# Nanobody design against ribosome-binding factor A

The target is ribosome-binding factor A from Candidatus Tectomicrobia: MTSYRPARVGELIQAELAQLLLKELKDPRLELTTISHVEVAPDFHHARVYISRMGSAEDQENALAGFQRATGFIRGRLGKRLKLRYVPKLEFVIDTGIAYGVRISSILNELVPQEQDDDPET

The starting nanobody, numbered sequentially along its chain, is: EVQLVESGGGLVQAGGSLRLSCVASGITISDDILAWYRQPPGNERDWVATIADDETYYADSVKGRFTVSRDNAKNTLYLQMNSLEPEDTATYYCWDFDNNIWGQGTLVTVSS

Predicted complex (target, then binder):
């Protein structure tokens, strides 16, 4: 009997989604997108897929729409490739944590420590 | 042949307790990811609790009142429900993620 941990299911989905994005998803709205990570909910019925997309707010909205349109195809392919009897429902969101993290560490005034207000000047 | 059967539901007054059982036959569930869901009358099925390996997870609405556990020797999943409220009234289902199998449900009615 094989047991799954929540993080392992998320890692498997992330890896397969990245392959599908490269090889099978041809929607132009998905250009310049990457899969940052996948978080499987404790209900094992839902997963949040964090995507990174360089560009305007409109580009990000179009990318989300493209993924949303493809969700049925994506779940079907994940089921076959991962041999899962149930594939969690996918919610696609833009990964804003990377953007905020970079901004915080870049220092608004260039002179703050990393554990609080940090300052890069020094 | 392969099935999950819930039992232990019934009518209980607010503040009371019930223990639900989900017995598996035709499969062994000892290593599976298992969950409880509930469907209030006229509503969608809502997640209640999950047990995966030695870890347990709970919906905010039941945290501290409900406890999920399993007895591998009896091939059985349990849900201990304490401090029941009328809002807990629902048909309770067990779900085996690994096999994607649902039980038929057991009705819990909590009266005020």
């Amino acid at each position: 009997m094989t047991s799954y941990r929540p993080a392992r299911v998320g890692e498997l989905i992330q890896a397969e989604l990245a392959q599908l994005l490269l090889k099978e998803l041809k929607d132009p709205r998905l250009e310049l997108t990457t899969i940052s990570h996948v978080e499987v909910a404790p209900d094992f019925h839902h997963a949040r897929v964090y995507i990174s997309r360089m560009g305007s707010a409109e580009d990000q909205e179009n990318a989300l729409a493209g993924f949303q349109r493809a969700t049925g195809f994506i779940r079907g392919r994940l089921g076959k490739r991962l041999k899962l009897r149930y594939v969690p429902k996918l919610e696609f969101v833009i990964d804003t944590g990377i953007a905020y993290g970079v901004r915080i560490s870049s220092i608004l005034n260039e002179l703050v420590p990393q554990e609080q207000d940090d300052d890069p000047e020094t | 042949e392969v099935q999950l059967v819930e039992s232990g539901g019934g009518l209980v007054q607010a503040g009371g307790s019930l223990r639900l059982s989900c017995v598996a036959s035709g499969i062994t569930i000892s290593d599976d990811i298992l969950a409880w869901y509930r469907q209030p009358p006229g509503n969608e099925r809502d997640w209640v609790a999950t047990i995966a390996d030695d870890e347990t997870y709970y919906a905010d609405s039941v945290k501290g009142r409900f406890t999920v556990s399993r007895d591998n020797a009896k091939n059985t999943l349990y849900l201990q429900m304490n401090s029941l409220e009328p809002e807990d009234t629902a048909t309770y289902y067990c779900w085996d993620f690994d096999n994607n199998i649902w039980g038929q449900g057991t009705l819990v009615t909590v009266s005020s």

All structures and binding effects described here are computed predictions, not experimental measurements.

## T28I, T50W and N100E

The starting nanobody is the first template, meaning the best design so far. Its Thr28 (CDR1) has no steady target contact. Thr50 (CDR2) hydrogen-bonds to the backbone of target Pro42 and rests against Phe44, while Asn100 (CDR3) bonds to the backbone of target Arg85 and touches Arg85 and Tyr86. What do isoleucine, tryptophan and glutamate do here?

The mutant is predicted to bind much more weakly and has no reliable placement. Tryptophan may crowd a site suited to a small hydroxyl-bearing residue, though any of the replacements could contribute.

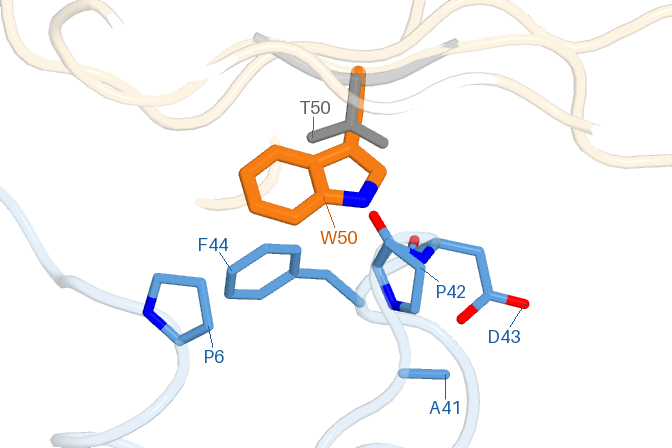
T50W overlaid on the template's pose near target Pro42 and Phe44, with the old side chain gray, the new one orange and target residues blue. Dashes in these pictures mark polar contacts in a single prediction; the description keeps to bonds found in a majority of the models.

## D32W, W95Y and F97Q

Binder Asp32 (CDR1) has no lasting contact. In CDR3, Trp95 lies against target Phe44, His45 and Tyr86, and Phe97 also meets Phe44. How do tryptophan at 32, tyrosine at 95 and glutamine at 97 fare?

They are predicted to diminish binding greatly, leaving the pose uncertain. A smaller ring and a polar amide probably cover the target's aromatic patch less well.

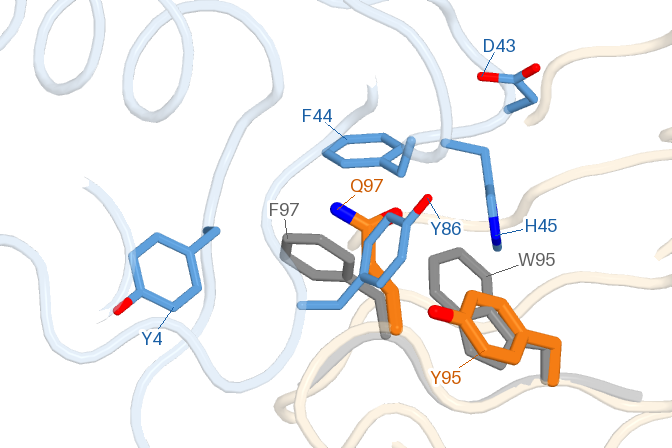
F97Q and W95Y superimposed on the template's pose beside target Phe44, His45 and Tyr86.

## D32I, F97Y and D98M

Binder Asp32 is free of steady contacts, Phe97 touches target Phe44, and Asp98 (CDR3) grazes Thr2 and Arg85. What follows from isoleucine, tyrosine and methionine?

Predicted binding is weaker. Ile32 remains uninvolved, Tyr97 adds contact and a backbone hydrogen bond with target Tyr86, and Met98 reaches Tyr4. Binder Asp53 now touches target Ser3, but Asn100 loses its bond to the Arg85 backbone. That loss may outweigh the gains, although the contacts give no clear explanation.

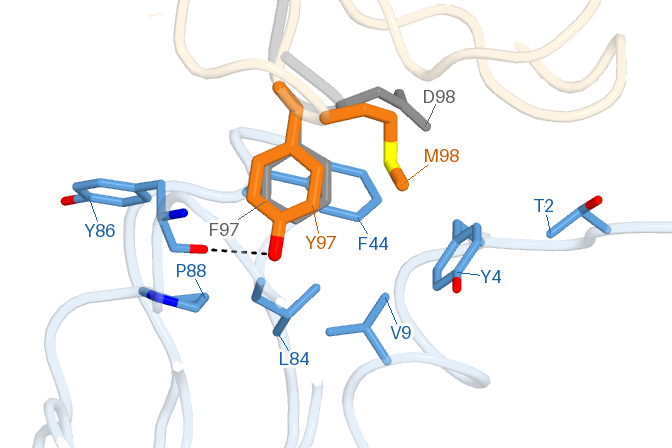
F97Y and D98M near target Tyr4, Phe44 and Tyr86.

## T28I, Y57R and N100A

Binder Thr28 makes no steady contact, Tyr57 (CDR2) leans on target Pro6 and Pro42, and Asn100 engages Arg85 and Tyr86. How do isoleucine, arginine and alanine compare?

This mutant is predicted to bind far more weakly, with no dependable pose. Prolines pack well against aromatic faces, which arginine may imitate poorly, and alanine has no side-chain hydrogen bond to offer.

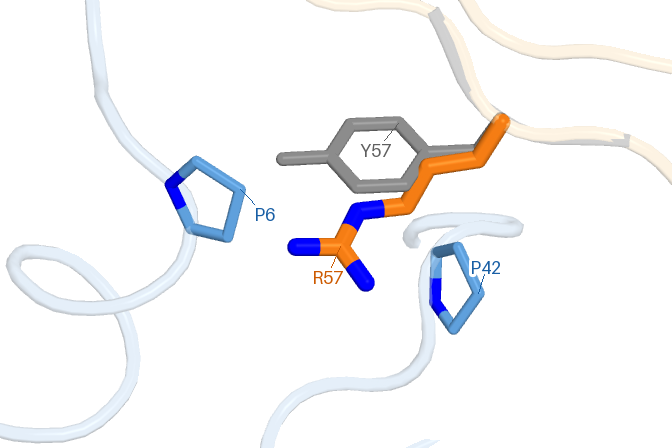
Y57R laid over the template's pose beside target Pro6 and Pro42.

## I33V, A52V and D53E

Binder Ile33 (CDR1) touches target Tyr4 and Phe44. In CDR2, Ala52 has no steady partner and Asp53 only brushes target Ser3, Tyr4 and Arg5. What comes of shortening the first side chain and enlarging the others?

The set is predicted to boost binding, and it becomes the template. Val33 keeps the aromatic contacts, Val52 meets target Arg5, and Glu53 hydrogen-bonds to Ser3 and forms a salt bridge with Arg5. Binder Phe97 also gains Tyr4. Glutamate's extra reach plausibly helps, but its share is not isolated.

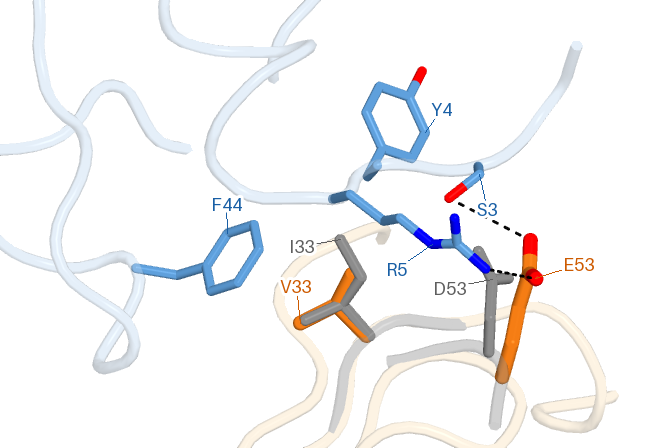
I33V and D53E near target Ser3, Tyr4, Arg5 and Phe44, with the old binder laid onto the new pose.

## T50I and F97I

Binder Thr50 bonds to the target Pro42 backbone and touches Phe44, while Phe97 contacts Tyr4 and Phe44. What does isoleucine do at both positions?

Predicted binding falls sharply, and no convincing pose emerges. Isoleucine offers neither a hydroxyl nor a flat ring, so hydrophobicity alone seems insufficient for this pair.

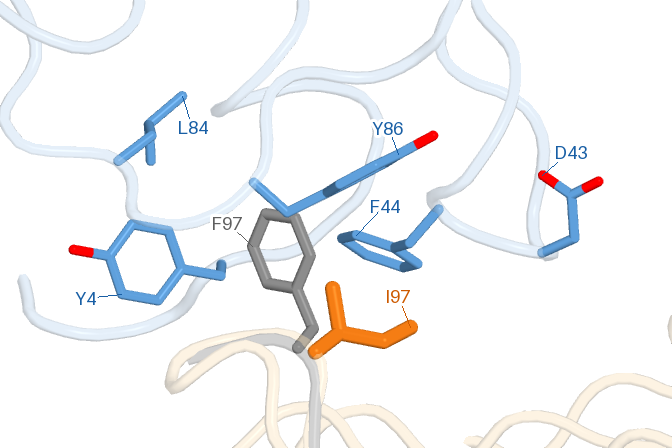
F97I overlaid on the template's pose near target Tyr4 and Phe44.

## V52F and N100L

Binder Val52 rests against target Arg5, and Asn100 holds the Arg85 backbone while touching Tyr86. What is the effect of phenylalanine and leucine?

The pair is predicted to diminish binding severely, with the placement unresolved. Phenylalanine may be too bulky, and leucine, though shaped like asparagine, cannot hydrogen-bond through its side chain.

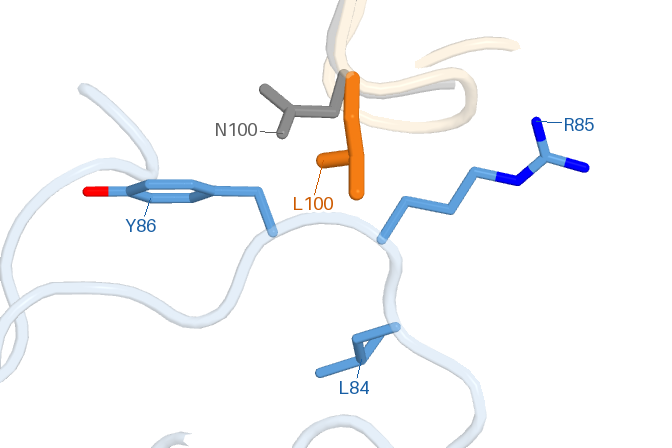
N100L set in the template's pose beside target Leu84, Arg85 and Tyr86.

## E53R, F97Q and N99S

Binder Glu53 pairs with target Ser3 and Arg5, Phe97 meets Tyr4 and Phe44, and Asn99 (CDR3) skims Arg85. Where do arginine, glutamine and serine lead?

The mutant lacks a trustworthy pose and is predicted to bind much more weakly. Arginine at 53 would face a like charge on target Arg5, and glutamine again removes the ring at 97.

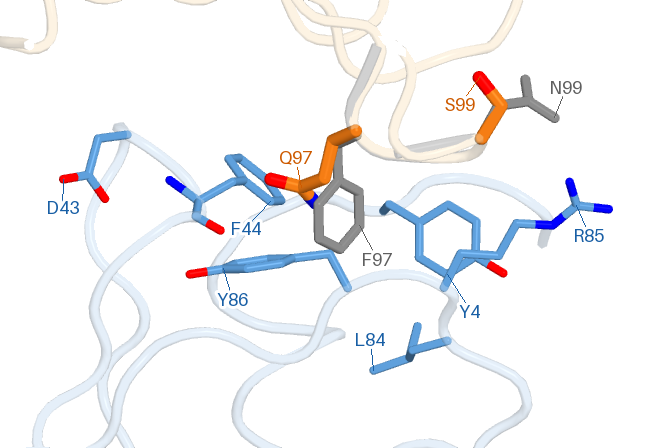
F97Q and N99S superimposed on the template's pose near target Tyr4, Phe44 and Arg85.

## Y57F and F97E

Binder Tyr57 now touches target Pro42, and Phe97 lies against Tyr4 and Phe44. What happens when one loses its hydroxyl and the other becomes glutamate?

A large drop in binding is predicted, and the complex is poorly defined. Since Phe57 keeps its ring, placing a charge against the target's aromatic residues is the likelier cause.

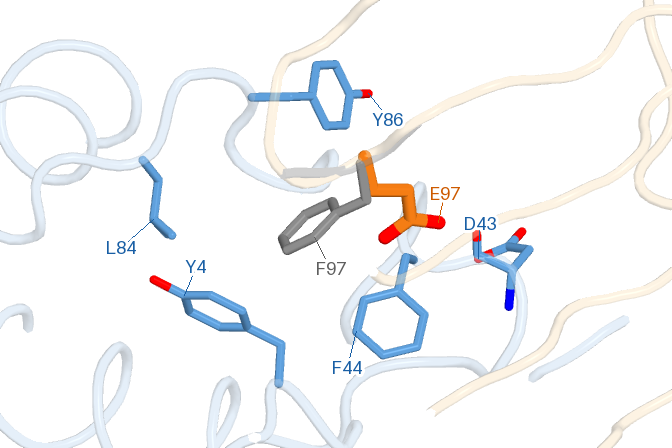
F97E laid over the template's pose near target Tyr4, Phe44 and Tyr86.

## E53Q and Y57A

Binder Glu53 bonds to target Ser3 and Arg5, while Tyr57 covers Pro42. How does the nanobody respond to glutamine and alanine?

It is predicted to bind far more weakly, without a settled pose. Glutamine retains the length but cannot form a salt bridge, and alanine gives up the ring. Either loss could matter.

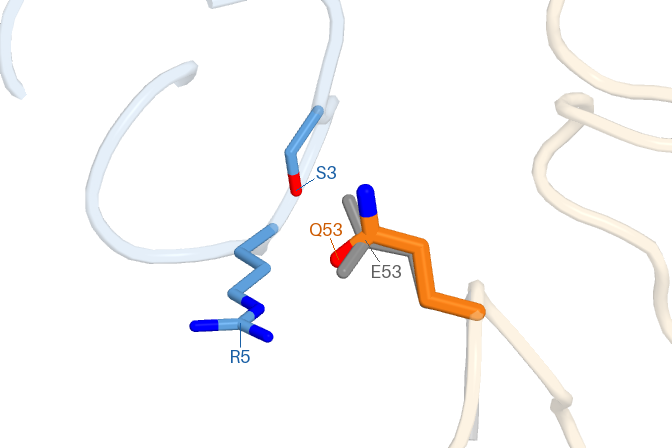
E53Q overlaid on the template's pose beside target Ser3 and Arg5.

## V33I, E53D and N100D

Binder Val33 contacts target Tyr4 and Phe44, Glu53 engages Ser3 and Arg5, and Asn100 bonds to the Arg85 backbone. What if 33 and 53 revert to their starting residues while 100 becomes aspartate?

This is predicted to diminish binding. Ile33 keeps the same partners, and Asp53 retains Ser3 but loses the salt bridge. Asp100 still touches target Arg85 and Tyr86 without the backbone bond, perhaps because it lacks asparagine's hydrogen-bond donor.

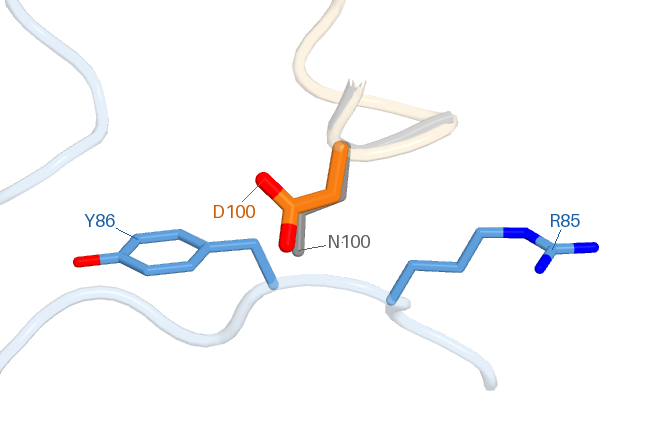
N100D beside target Arg85 and Tyr86.

## Y57W and F97W

Binder Tyr57 sits against target Pro42, and Phe97 against Tyr4 and Phe44. What does tryptophan do in both places?

The mutant is predicted to bind more tightly and takes over as the template. Trp57 spans target Pro6 and Pro42. Trp97 keeps Tyr4 and Phe44, adds Leu84 and Tyr86, and hydrogen-bonds to the Tyr86 backbone. Broader rings probably fill these surfaces better, with the indole at 97 also supplying a donor, though the two effects cannot be separated.

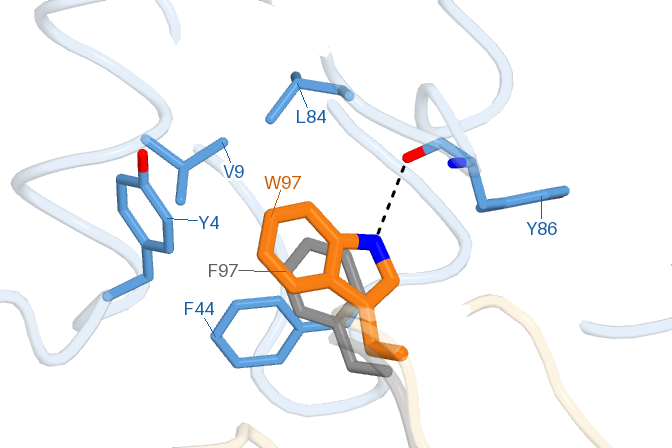
F97W among target Tyr4, Val9, Phe44, Leu84 and Tyr86.

## D54E and W97V

Binder Asp54 (CDR2) forms a salt bridge with target Arg5. Trp97 contacts Tyr4, Phe44, Leu84 and Tyr86, bonding to the last one's backbone. How do glutamate and valine perform?

Predicted binding is far weaker, and the pose is unreliable. Glutamate preserves the charge, so suspicion falls mainly on valine, which would leave much of the tryptophan's space empty.

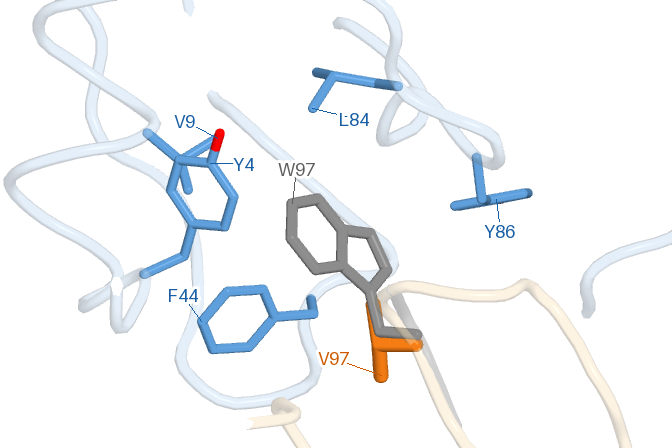
W97V set in the template's pose among target Tyr4, Phe44, Leu84 and Tyr86.

## V52L, W95H and W97M

Binder Val52 now touches target Arg5 and Phe44. Trp95 meets Phe44, His45 and Tyr86, and Trp97 spans the patch from Tyr4 to Tyr86. What results from leucine, histidine and methionine?

Together they are predicted to diminish binding greatly, and no credible placement remains. Losing both CDR3 indoles probably strips away much of the packing around target Phe44.

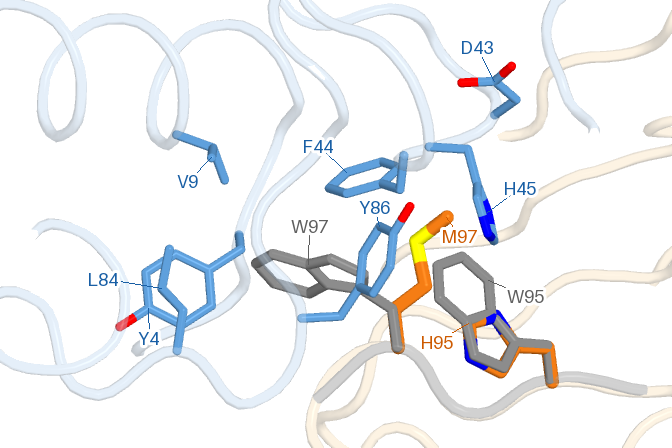
W97M and W95H superimposed on the template's pose near target Phe44, His45 and Tyr86.

## V33L and D98E

Binder Val33 lies against target Tyr4 and Phe44, while Asp98 lightly touches Tyr4 and Arg85. What does an extra carbon in each side chain do?

The mutant is predicted to bind much more weakly. Leu33 keeps Phe44 but loses Tyr4, Glu98 only grazes Arg85, and binder Thr50 loses contact with Phe44. Leucine may fit less well than β-branched valine or isoleucine, though these modest changes hardly explain so large a drop.

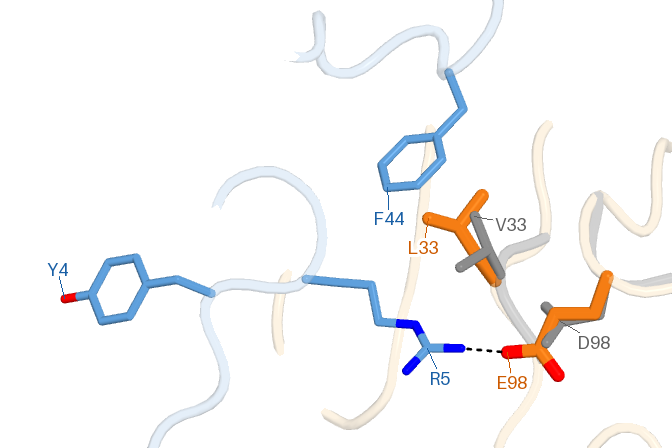
V33L and D98E with target Tyr4, Arg5 and Phe44.

## D54T and N99Y

Binder Asp54 has a salt bridge to target Arg5, and Asn99 makes only glancing contact with Arg85. What follows from threonine and tyrosine?

The replacements are predicted to boost binding, giving a new template. Thr54 has no steady contact, but Tyr99 settles against target Arg85, and binder Asp98 gains a backbone hydrogen bond to that residue. Aromatic rings pair well with arginine, which may explain the gain. The lost salt bridge seems dispensable, perhaps because binder Glu53 and Glu55 also engage Arg5.

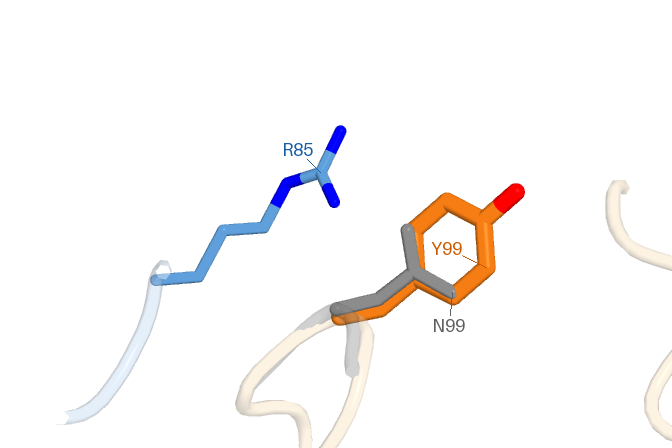
N99Y beside target Arg85.

## V52L and W97L

Binder Val52 contacts target Arg5 and Phe44. Trp97 now touches Val9 as well as Tyr4, Phe44, Leu84 and Tyr86, and keeps its backbone bond. How does leucine serve at both sites?

Much weaker binding is predicted, with an ill-defined pose. Leucine lacks the indole's breadth and donor at 97, and may also crowd position 52.

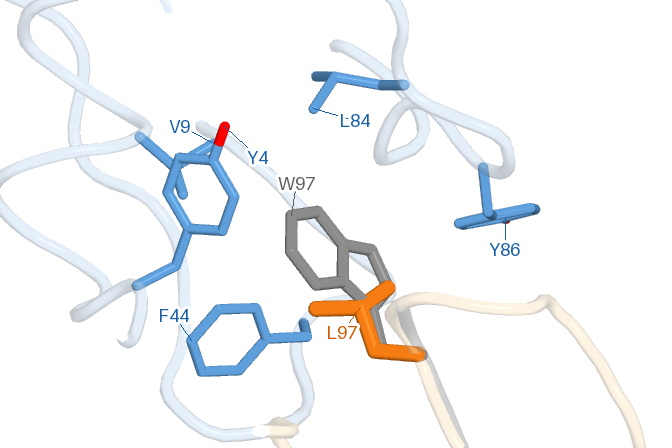
W97L laid over the template's pose among target Tyr4, Val9, Phe44 and Tyr86.

## V33I, D98I and N100K

Binder Val33 meets target Tyr4 and Phe44. Asp98 and Asn100 both hydrogen-bond with Arg85, and Asn100 also touches Tyr86. What do isoleucine at 33 and 98 and lysine at 100 bring?

The mutant is predicted to bind far more weakly and cannot be placed with confidence. Ile33 was accommodated earlier, so the CDR3 replacements are likelier causes: lysine puts positive charge near target Arg85, and Ile98 may distort the loop.

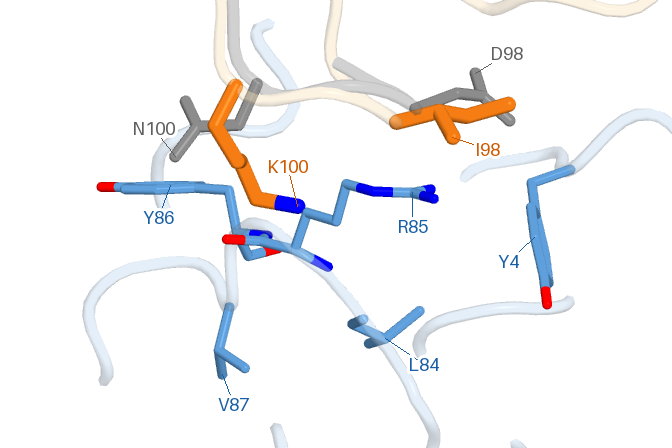
N100K and D98I overlaid on the template's pose near target Arg85 and Tyr86.

## The final design and the target's preferences

The best design carries I33V, A52V, D53E, D54T, Y57W, F97W and N99Y. It has a confidently modelled interface and is predicted to bind far more tightly than the starting nanobody.

Its sequence is: EVQLVESGGGLVQAGGSLRLSCVASGITISDDVLAWYRQPPGNERDWVATIVETETWYADSVKGRFTVSRDNAKNTLYLQMNSLEPEDTATYYCWDWDYNIWGQGTLVTVSS

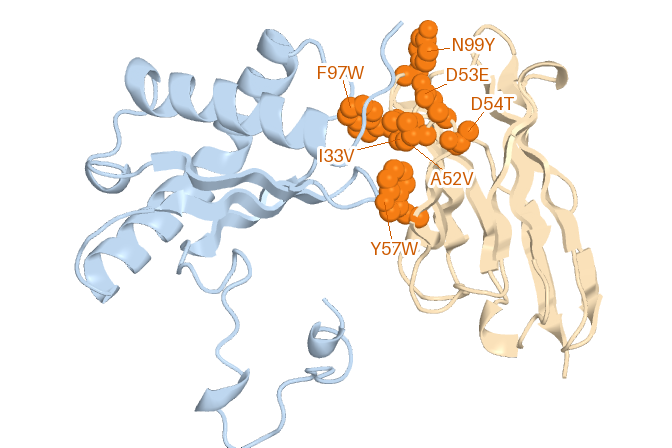
The final complex, with the target pale blue, the binder pale orange and side chains that differ from the start as orange spheres.

Every mutant combines replacements, so preferences at single positions are inferences. The predictions favor broad aromatic coverage of the target's loop patch around Tyr4, Phe44 and Tyr86, supplied by binder Trp95 and Trp97 with compact valines at 33 and 52. They also favor a large ring at 57 against target Pro6 and Pro42. Framework Tyr37 and Trp47, never varied, hold the Pro42–Asp43 stretch.

The target's arginines appear to want different partners. Arg5 is met by acidic binder Glu53 and Glu55, while Arg85 takes a ring at 99 and backbone-directed bonds from Asp98 and Asn100. Binder Thr50 supplies a similar bond to target Pro42.

The predictions argue against non-aromatic residues at 97, smaller rings at 95, loss of the ring at 57, extra bulk at 52 and leucine at 33. They likewise disfavor replacing Thr50 or Asn100, and shortening, neutralizing or reversing the charged side chain at 53.